# Design review: an antibody Fv against dihydroneopterin aldolase

The starting design is an antibody Fv that sits across acidic β-strands of dihydroneopterin aldolase from Halobacteriales, mainly through its heavy chain. All structures and binding outcomes here are computed, not measured.

Target: MEPTTRDAACFEAGIKFGALYHQFAGTPVSPESADSLERAIEESIENQPSCESVEVDILTDKLEDEIEHGYTELTGRYMEVEIVIDHEGTEVVTKMEMEDGYPLMKIESVRKE

Starting design: VH: QVQLQESGPGLVKPSETLSLTCTVSGFKIKYHSVHWVRQAPGKGLEWLGVIYHGGSTDYNTPFTSRLTISVDTSKNQFSLKLSSVTAADTAVYYCARPFLDTLKHWGQGTLVTVSS VL: EIVLTQSPDFQSVTPKEKVTITCRASQSVGSNLHWYQQKPDQSPKLLIKHGNTLMSGIPSRFSGSGSGTDFTLTINSLEAEDAATYYCQQSYSAPYTFGQGTKLEIK

Computed backbone of the complex, before any changes:
């Protein structure tokens, strides 16, 4: 049984979040370096196929609670993310933000163009 | 970089239609919502409405009969039309693009004066 | 429609003092309440999102608290550059209304 275009588009969105997390989790970050790291994440993931928009906000007040020796390691707990995928005419908008103490990744919408 | 810029006539006569354009760069409007907010001289911010990336709209209650927000994806532009204007519609008009549920990205604003 | 009422409307403040601005919603907005700063002749700037989360690049003297209907913006040790008008805004339900604003001036 063939997967639908919708199934494939949602899977692509999951791949992009996985790529973002695996490439950048554990990266040293400070309140001072947060802005440039946001841009690096956005540009790196936006270069991938079907990825039309990535926006990242690193939560610097959360970093300040965890800093030792001027930095901490980036994790999902310290960031909010929005990713837009367009895969073969199917648009998927996804987000990641803290829900109930967990950085939850969710599909916000799926649309056919 | 995400940028928005409002443009349109600075002066509009009473009873006519106010028309503004929000030109954007650094993102494709097809995939994003845009909000419109205005501020009368010396007054607070007033939310006017939003066009969602799917084309649906929500308008603030006082404007539902007069306001139209639209998008032209081929020109990377959003538009606002406000009909039957009065002096009370004199304001700086902003377009803003959200990040998640916040208005993170703002244009510089454009003043529209409604006067005979 | 959700009405946001800020207090005070205006405050003249001595540098290094603590400033507290409140925003009360006419019904619960959960944590979907955000604070903006607007300096003269400038666009609004997002300061605090979701009641208590400081935006990147905003000085740590700013903080936010509250949920539901009662929210507070605090500036610990006011600086001259903080003279501005402050707005709360809810994103819980359209229309996504703003408070009337609080203007801070330096004595």
């Amino acid at each position: 049984m063939e997967p639908t275009t919708r199934d494939a588009a949602c899977f692509e969105a999951g791949i992009k979040f996985g790529a973002l997390y695996h490439q950048f989790a554990g990266t040293p970050v400070s309140p001072e370096s947060a802005d440039s790291l946001e841009r690096a994440i956005e540009e790196s993931i936006e270069n991938q196929p079907s990825c039309e928009s990535v926006e990242v906000d690193i939560l610097t007040d959360k970093l300040e609670d965890e800093i030792e020796h001027g930095y901490t390691e980036l994790t999902g707990r310290y960031m909010e993310v929005e990713i837009v995928i367009d895969h073969e005419g199917t648009e998927v908008v996804t987000k990641m933000e803290m829900e109930d103490g967990y950085p939850l990744m969710k599909i916000e919408s799926v649309r056919k163009e | 970089q995400v940028q928005l810029q409002e443009s349109g006539p600075g002066l509009v006569k009473p009873s006519e239609t106010l028309s503004l354009t929000c030109t954007v760069s650094g993102f494709k409007i097809k995939y994003h919502s845009v909000h419109w907010v205005r501020q009368a001289p010396g007054k607070g911010l007033e939310w006017l409405g939003v066009i969602y990336h799917g084309g649906s709209t929500d308008y603030n209650t006082p404007f539902t009969s007069r306001l139209t927000i639209s998008v032209d994806t081929s020109k990377n532009q959003f538009s606002l039309k406000l009909s039957s204007v009065t002096a009370a519609d004199t304001a700086v008009y902003y377009c803003a693009r959200p990040f998640l549920d916040t208005l993170k990205h703002w244009g510089q604003g454009t003043l529209v004066t409604v006067s005979s | 429609e959700i009405v946001l009422t800020q207090s005070p409307d205006f405050q003249s403040v001595t540098p290094k003092e603590k400033v507290t601005i409140t925003c009360r919603a006419s019904q619960s907005v959960g944590s979907n309440l955000h604070w903006y700063q607007q300096k003269p002749d400038q666009s609004p700037k997002l300061l605090i999102k979701h009641g208590n989360t400081l935006m990147s690049g905003i000085p740590s003297r700013f903080s936010g608290s509250g949920s539901g209907t009662d929210f507070t913006l605090t500036i610990n040790s006011l600086e001259a550059e903080d003279a501005a008008t402050y707005y709360c805004q809810q994103s819980y339900s359209a229309p996504y209304t703003f408070g009337q604003g609080t203007k801070l001036e330096i004595k």

H: and L: mark heavy- and light-chain residues, and target residues have no prefix. Numbering is sequential along each chain.

In CDR-H1, H:Lys28 and H:Lys30 form salt bridges with Glu52 and Asp86, beside the packed ring of H:Tyr31. CDR-H3 lays H:Phe99 and H:Leu100 on the strands and surrounds Glu55 with H:Arg97, H:Lys104 and H:His105. L:Lys49 pairs with Asp57 and Glu80. Each variant is compared with the baseline, the best design so far.

## H:Ser33→Glu + H:Lys104→Arg

The predicted effect of this pair is a decrease in binding. In CDR-H3, the lysine's salt bridge to Glu55 gives way to a glancing arginine contact. Position H:33 in CDR-H1 makes no stable contact either way. The lost bridge may explain the result, though the edits are not separated.

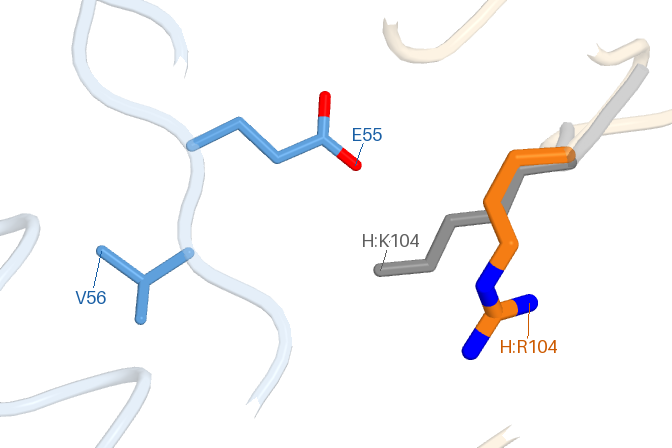
H:Lys104→Arg beside Glu55 and Val56, with the old side chain gray, the new one orange and target residues blue. Throughout, dashed lines are the polar contacts of just the one model drawn; the discussion ignores those that don't recur across predictions.

## H:Arg97→Asn + L:Met55→Tyr

In the modelled complex, this variant binds less favorably than the baseline. The short, neutral asparagine loses the arginine's salt bridge to Glu55, which is probably the larger cost. In CDR-L2, methionine only grazes Asp57 and Thr60, and tyrosine only Asp57.

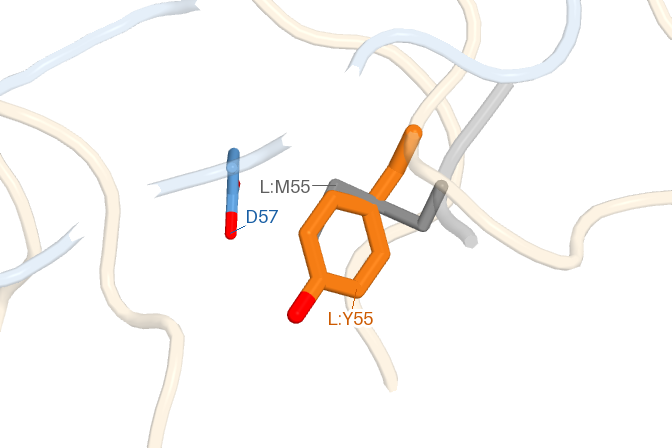
L:Met55→Tyr beside Asp57.

## H:Asp101→Ser

Prediction places this edit about level with the baseline, and it is not kept. Neither residue at this CDR-H3 position holds a target contact. Elsewhere, L:Ser56 and L:Gly57 gain hydrogen bonds to Ile58 and Thr60 while L:Lys49 loses its Asp57 bridge, changes that may cancel.

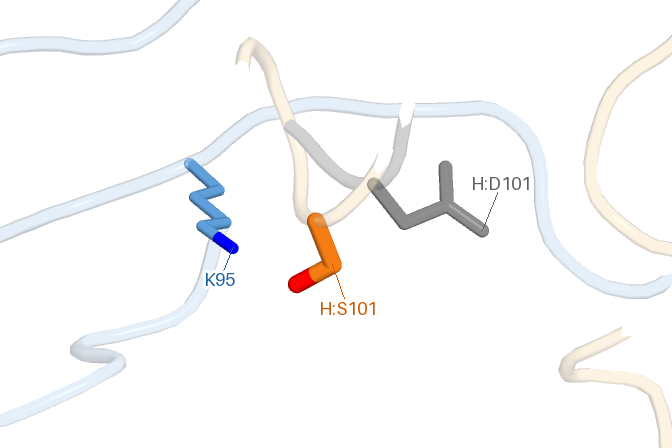
H:Asp101→Ser with Lys95.

## H:Gly54→Lys + L:Asn52→Phe

Predicted affinity falls sharply for this variant. The original CDR-H2 glycine and CDR-L2 asparagine merely brush Arg111 and Asp61, respectively, and after the edits the Fv cannot be placed reliably. Either position may lack room for a large side chain.

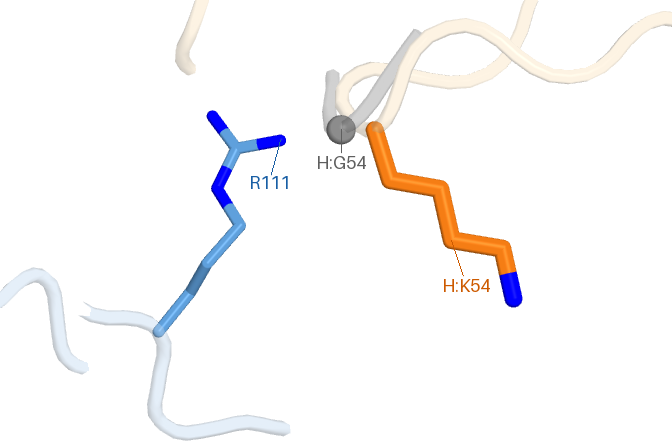
H:Gly54→Lys near Arg111.

## L:Lys49→Ser + L:Ser56→Phe

These edits greatly weaken predicted binding. Serine removes the framework charge that pairs with Asp57 and Glu80, while phenylalanine adds bulk where CDR-L2 skims Glu38, Asp57 and their neighbors. Either could be responsible, and no dependable pose remains to inspect.

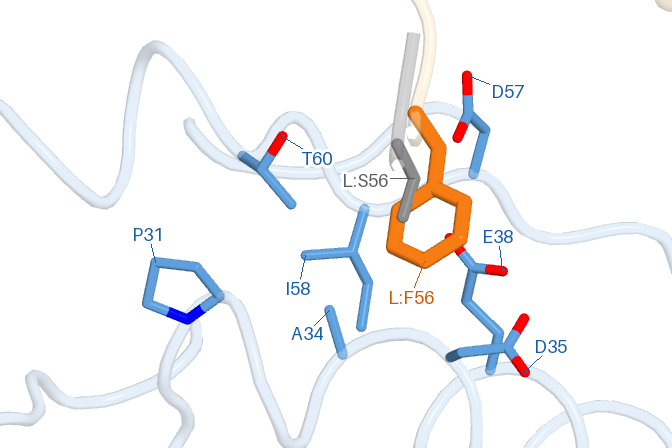
L:Ser56→Phe with Ala34, Glu38, Asp57, Ile58 and Thr60.

## H:Phe99→Lys

The computed change in binding is a large decrease. The phenylalanine rests against Glu55, Asp57, Glu80, Val81 and Glu82, whereas the lysine variant has no convincing placement. Despite the surrounding acids, this site appears to need a ring's broad packing surface more than a positive charge.

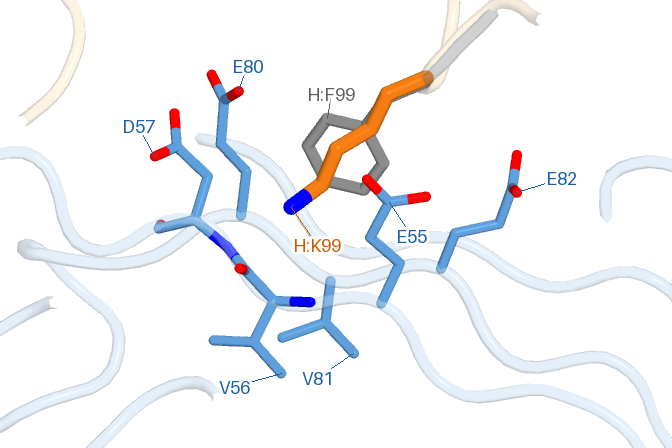
H:Phe99→Lys laid onto the earlier pose, with Glu55, Asp57 and Glu80 to Glu82.

## L:Thr53→Glu

Modelled with the target, this variant binds more favorably and becomes the baseline. The CDR-L2 threonine scarcely reaches Leu59 and Asp61, but the longer glutamate packs against Leu59. L:Met55 also settles against Asp57, and L:Ser56 gains hydrogen bonds to Glu38 and Asp57. Better seating of the loop seems to outweigh both the new negative charge near Glu80 and the loss of H:Phe99 packing on that residue.

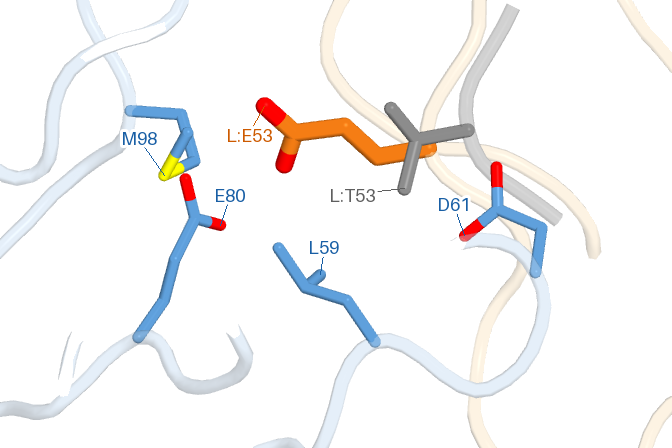
L:Thr53→Glu with Leu59, Asp61, Glu80 and Met98.

## H:Asp101→Ser, with L:Glu53 present

Prediction now puts this edit far below the baseline. Serine makes no stable contact and removes a negative charge near Glu97, but L:Glu53 ends up near that acid instead, and L:Met55 loses its Asp57 packing. These shifts hardly explain so large a drop. An edit that is neutral in one background can be costly in another.

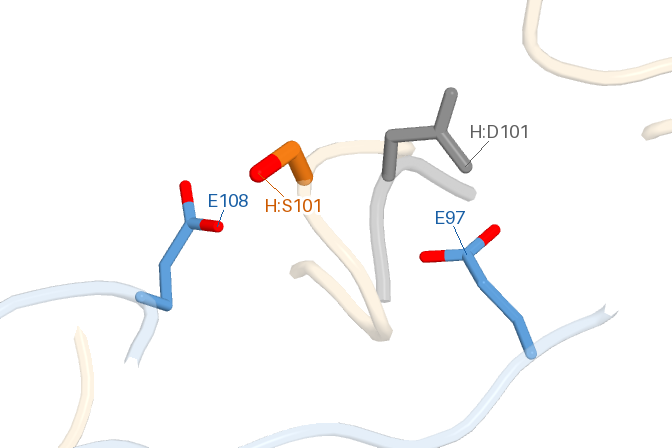
H:Asp101→Ser with Glu97 and Glu108.

## H:His53→Arg + L:Met55→Gln

Expected affinity rises, and both edits are carried forward. In CDR-H2, histidine hydrogen-bonds to Glu91 and leans on Arg111, whereas arginine forms a salt bridge with Glu82 and packs against Val93. Glutamine loosens the methionine's contact with Asp57, and H:Phe99 gains packing on Glu80 and Val81. A long cation plausibly suits these acidic strands, but neither edit is tested alone.

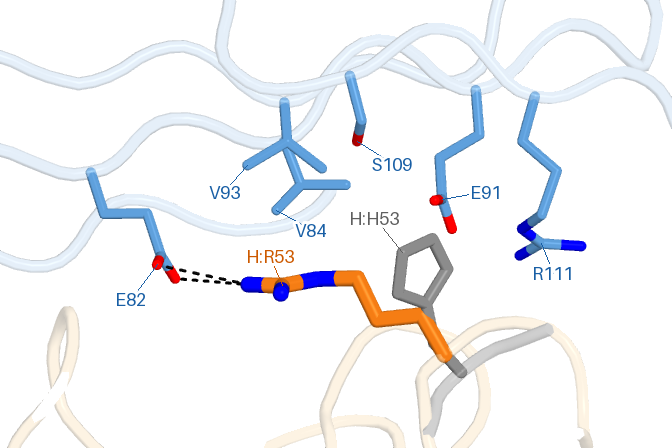
H:His53→Arg with Glu82, Glu91, Val93 and Arg111.

## H:Tyr31→Glu + H:Arg53→Lys

This pair severely weakens modelled binding. The tyrosine packs against Glu52, Val84, Asp86 and Glu91 and hydrogen-bonds to Asp86, so glutamate would put an acid among acids. Lysine keeps the arginine's charge but may not reproduce its Glu82 and Val93 contacts. The new pose is too uncertain to confirm either idea.

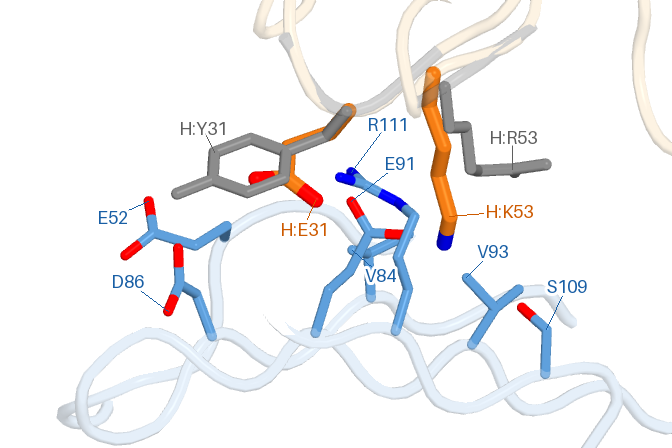
H:Tyr31→Glu + H:Arg53→Lys laid onto the earlier pose, with Glu52, Val84, Asp86, Glu91 and Val93.

## H:Phe99→Tyr + H:His105→Lys

The predicted result is a steep decrease in binding. Tyrosine adds a hydroxyl to a closely packed ring, and lysine replaces a histidine that both packs against and hydrogen-bonds to Glu55. With no reliable pose, the cost cannot be assigned to either.

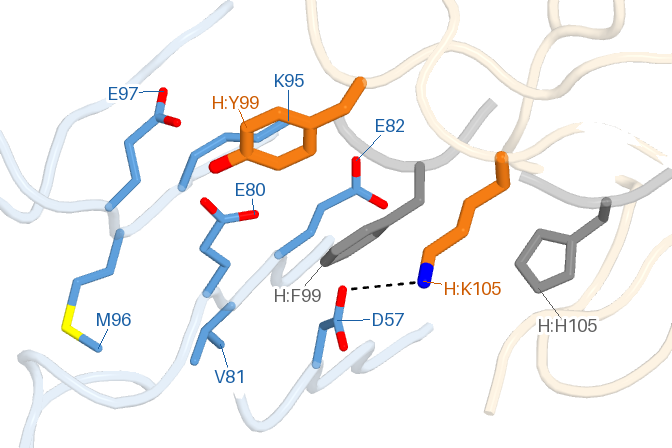
H:Phe99→Tyr + H:His105→Lys with Asp57, Glu80 to Glu82 and Lys95 to Glu97.

## L:Ser56→Asp

In the computed complex, this variant binds less favorably than the baseline. Serine hydrogen-bonds to the Ile58 backbone. Aspartate instead packs against Leu59 and Thr60 and hydrogen-bonds to Thr60 and Asp61, but its charge lies close to Asp57 and Asp61. Repulsion probably outweighs the added contacts, and L:Leu54 also loses its Asp61 packing.

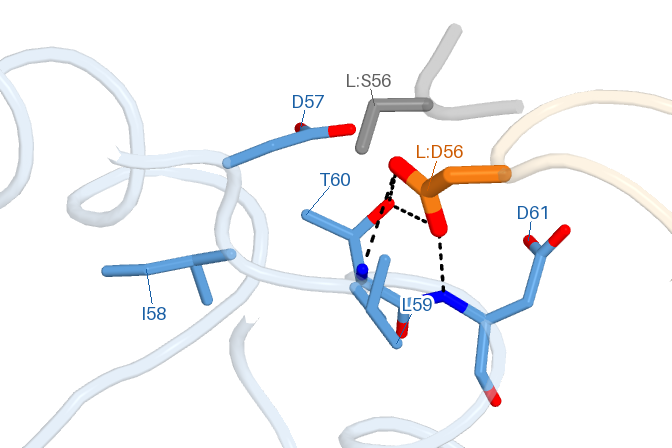
L:Ser56→Asp beside Asp57 to Asp61.

## H:Leu100→Lys + H:His105→Asn

This pair is predicted to rank far below the baseline. The leucine lies against Glu80, Lys95 and Glu97, and the histidine holds Glu55. Without them the Fv finds no clear placement, perhaps because nonpolar packing and a Glu55 contact are disturbed together.

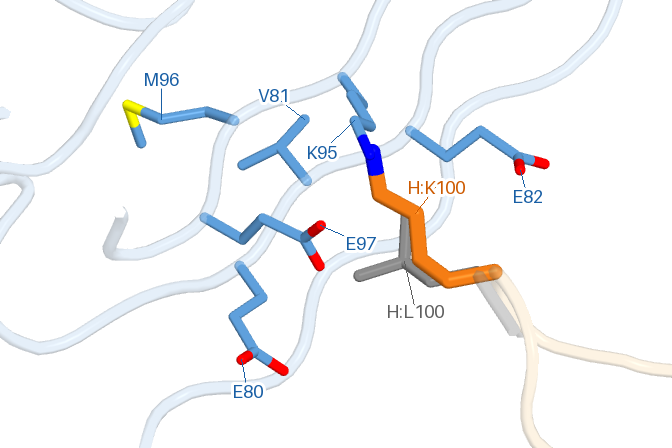
H:Leu100→Lys laid onto the earlier pose, with Glu80, Lys95 and Glu97.

## H:Tyr31→Asn + H:Phe99→Lys

Computed affinity drops steeply. The rings covering Val84 and Val81 are both gone, and the binding mode is unresolved. H:Phe99→Lys is already damaging alone, so this says little about the asparagine.

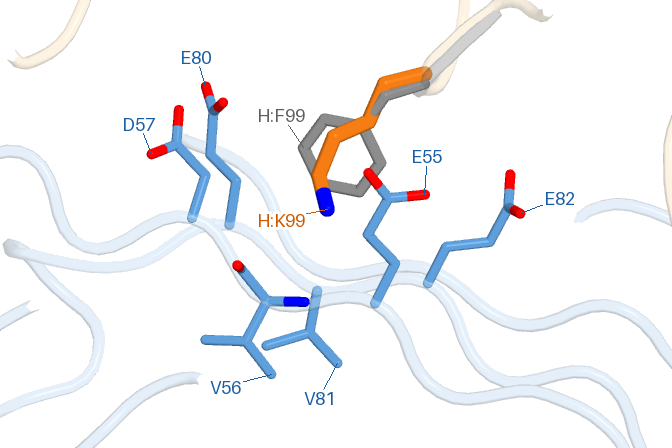
H:Phe99→Lys overlaid on the earlier pose, with Glu55, Asp57 and Glu80 to Glu82.

## H:Lys104→His + L:Ser56→Leu

These edits are expected to weaken binding greatly. The lysine only grazes Glu55 and Asp57 in this baseline, but histidine would give up most of its charge. Leucine cannot make the serine's side-chain hydrogen bond to Ile58 and may crowd the site. No trustworthy pose distinguishes these possibilities.

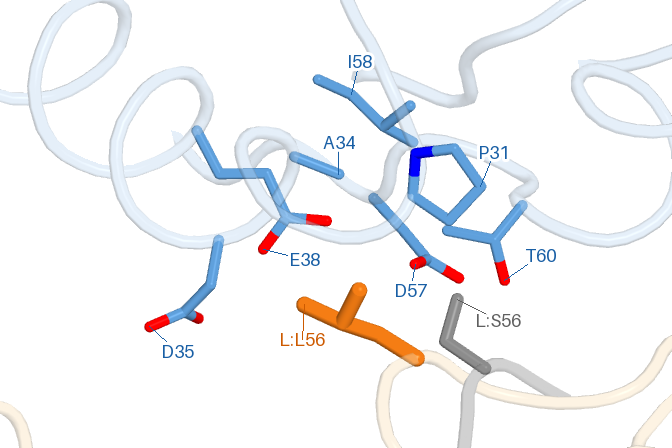
L:Ser56→Leu with Ala34, Glu38, Asp57, Ile58 and Thr60.

## H:Tyr31→Gln + H:Lys104→Tyr

The modelled effect is a large loss of binding. Glutamine lacks the ring that spans Glu52, Val84, Asp86 and Glu91, and tyrosine at H:104 removes a charge near Glu55 and Asp57. Both may matter, but the variant's placement is uncertain.

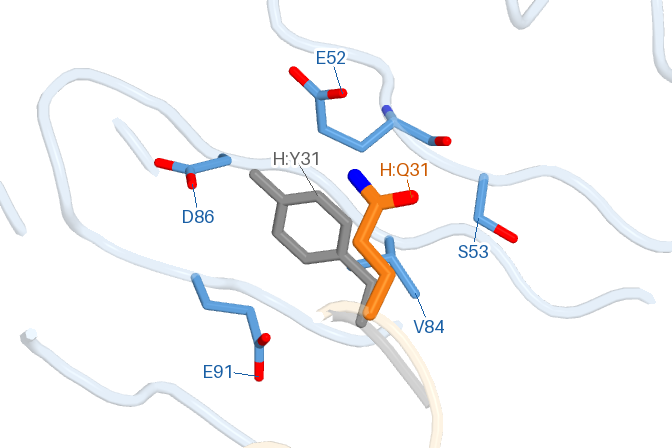
H:Tyr31→Gln laid onto the earlier pose, with Glu52, Val84, Asp86 and Glu91.

## H:Lys104→Arg

As modelled, this variant binds less favorably than the baseline. Arginine packs against Asp57 and forms a salt bridge with it, where lysine makes only light contact with Glu55 and Asp57. The contacts look better and do not explain the decline.

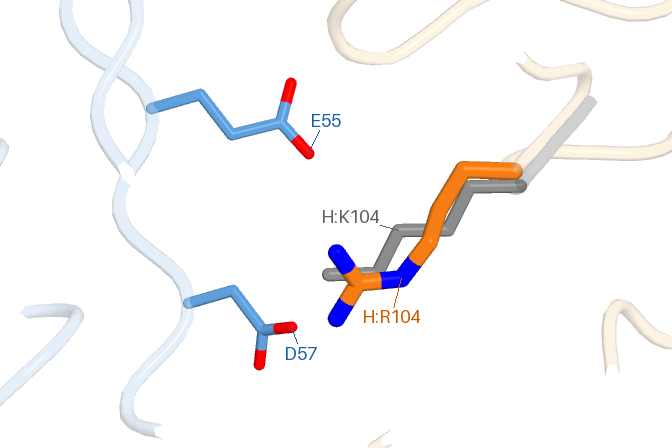
H:Lys104→Arg with Glu55 and Asp57.

## H:Tyr52→Thr + L:Ser91→Asn

Prediction places this pair above the baseline, and both edits are kept. Neither position, in CDR-H2 and CDR-L3 respectively, holds a target contact before or after. Elsewhere, H:Leu100 gains a backbone hydrogen bond to Glu82, H:Lys104 a salt bridge with Asp57, and L:Lys49 one with Glu97. The benefit seems indirect, perhaps through loop positioning.

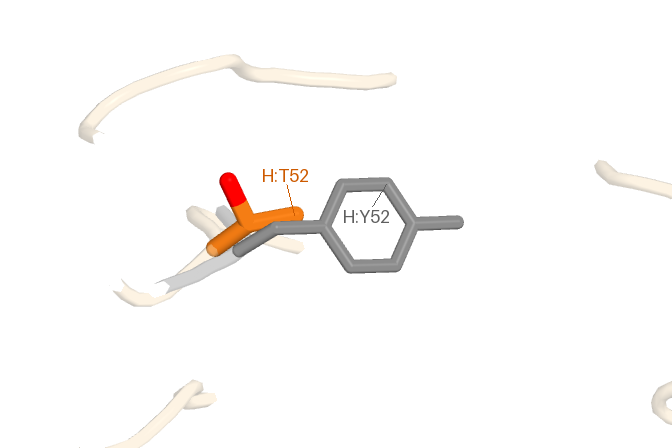
H:Tyr52→Thr, with no target residue close enough to draw.

## The resulting design and what the target favors

The best design carries H:Tyr52→Thr + H:His53→Arg + L:Thr53→Glu + L:Met55→Gln + L:Ser91→Asn. It is predicted to bind far better than the start, with a confidently modelled interface.

Final design: VH: QVQLQESGPGLVKPSETLSLTCTVSGFKIKYHSVHWVRQAPGKGLEWLGVITRGGSTDYNTPFTSRLTISVDTSKNQFSLKLSSVTAADTAVYYCARPFLDTLKHWGQGTLVTVSS VL: EIVLTQSPDFQSVTPKEKVTITCRASQSVGSNLHWYQQKPDQSPKLLIKHGNELQSGIPSRFSGSGSGTDFTLTINSLEAEDAATYYCQQNYSAPYTFGQGTKLEIK

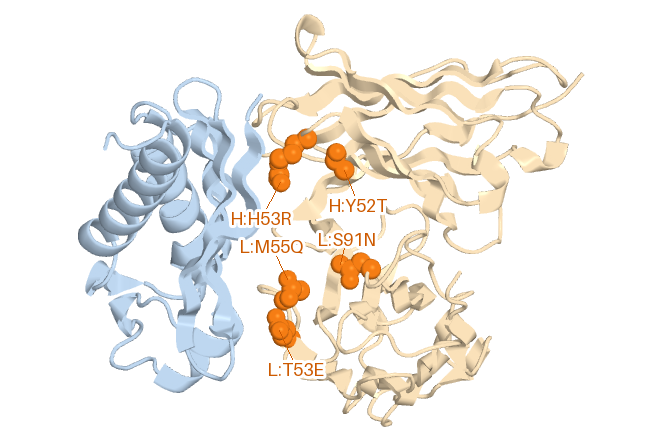
The final complex, with the target pale blue, the binder pale orange and side chains that differ from the start as orange spheres.

The predictions favor aromatic and nonpolar packing on the strands, through H:Tyr31, H:Phe99 and H:Leu100. Every variant replacing one of these fares far worse, although only H:Phe99 is tested alone.

Around that core they favor cations that meet the target's acids: H:Lys28 with Glu52, H:Lys30 with Asp86 and Glu113, H:Arg53 now with Glu91, H:Arg97 with Glu55, H:Lys104 with Asp57, and L:Lys49 with Glu80 and Glu97. H:His32 and H:His105 add hydrogen bonds to Ser53 and Glu55.

Charge alone is a poor guide, since L:Glu53 improves predicted binding despite nearby acids, and H:Asp101 is worth keeping alongside it. The predictions argue against trading packing residues for charges, swapping H:Lys104 for arginine, and replacing the small L:Ser56 with an acid or, less certainly, a bulky side chain.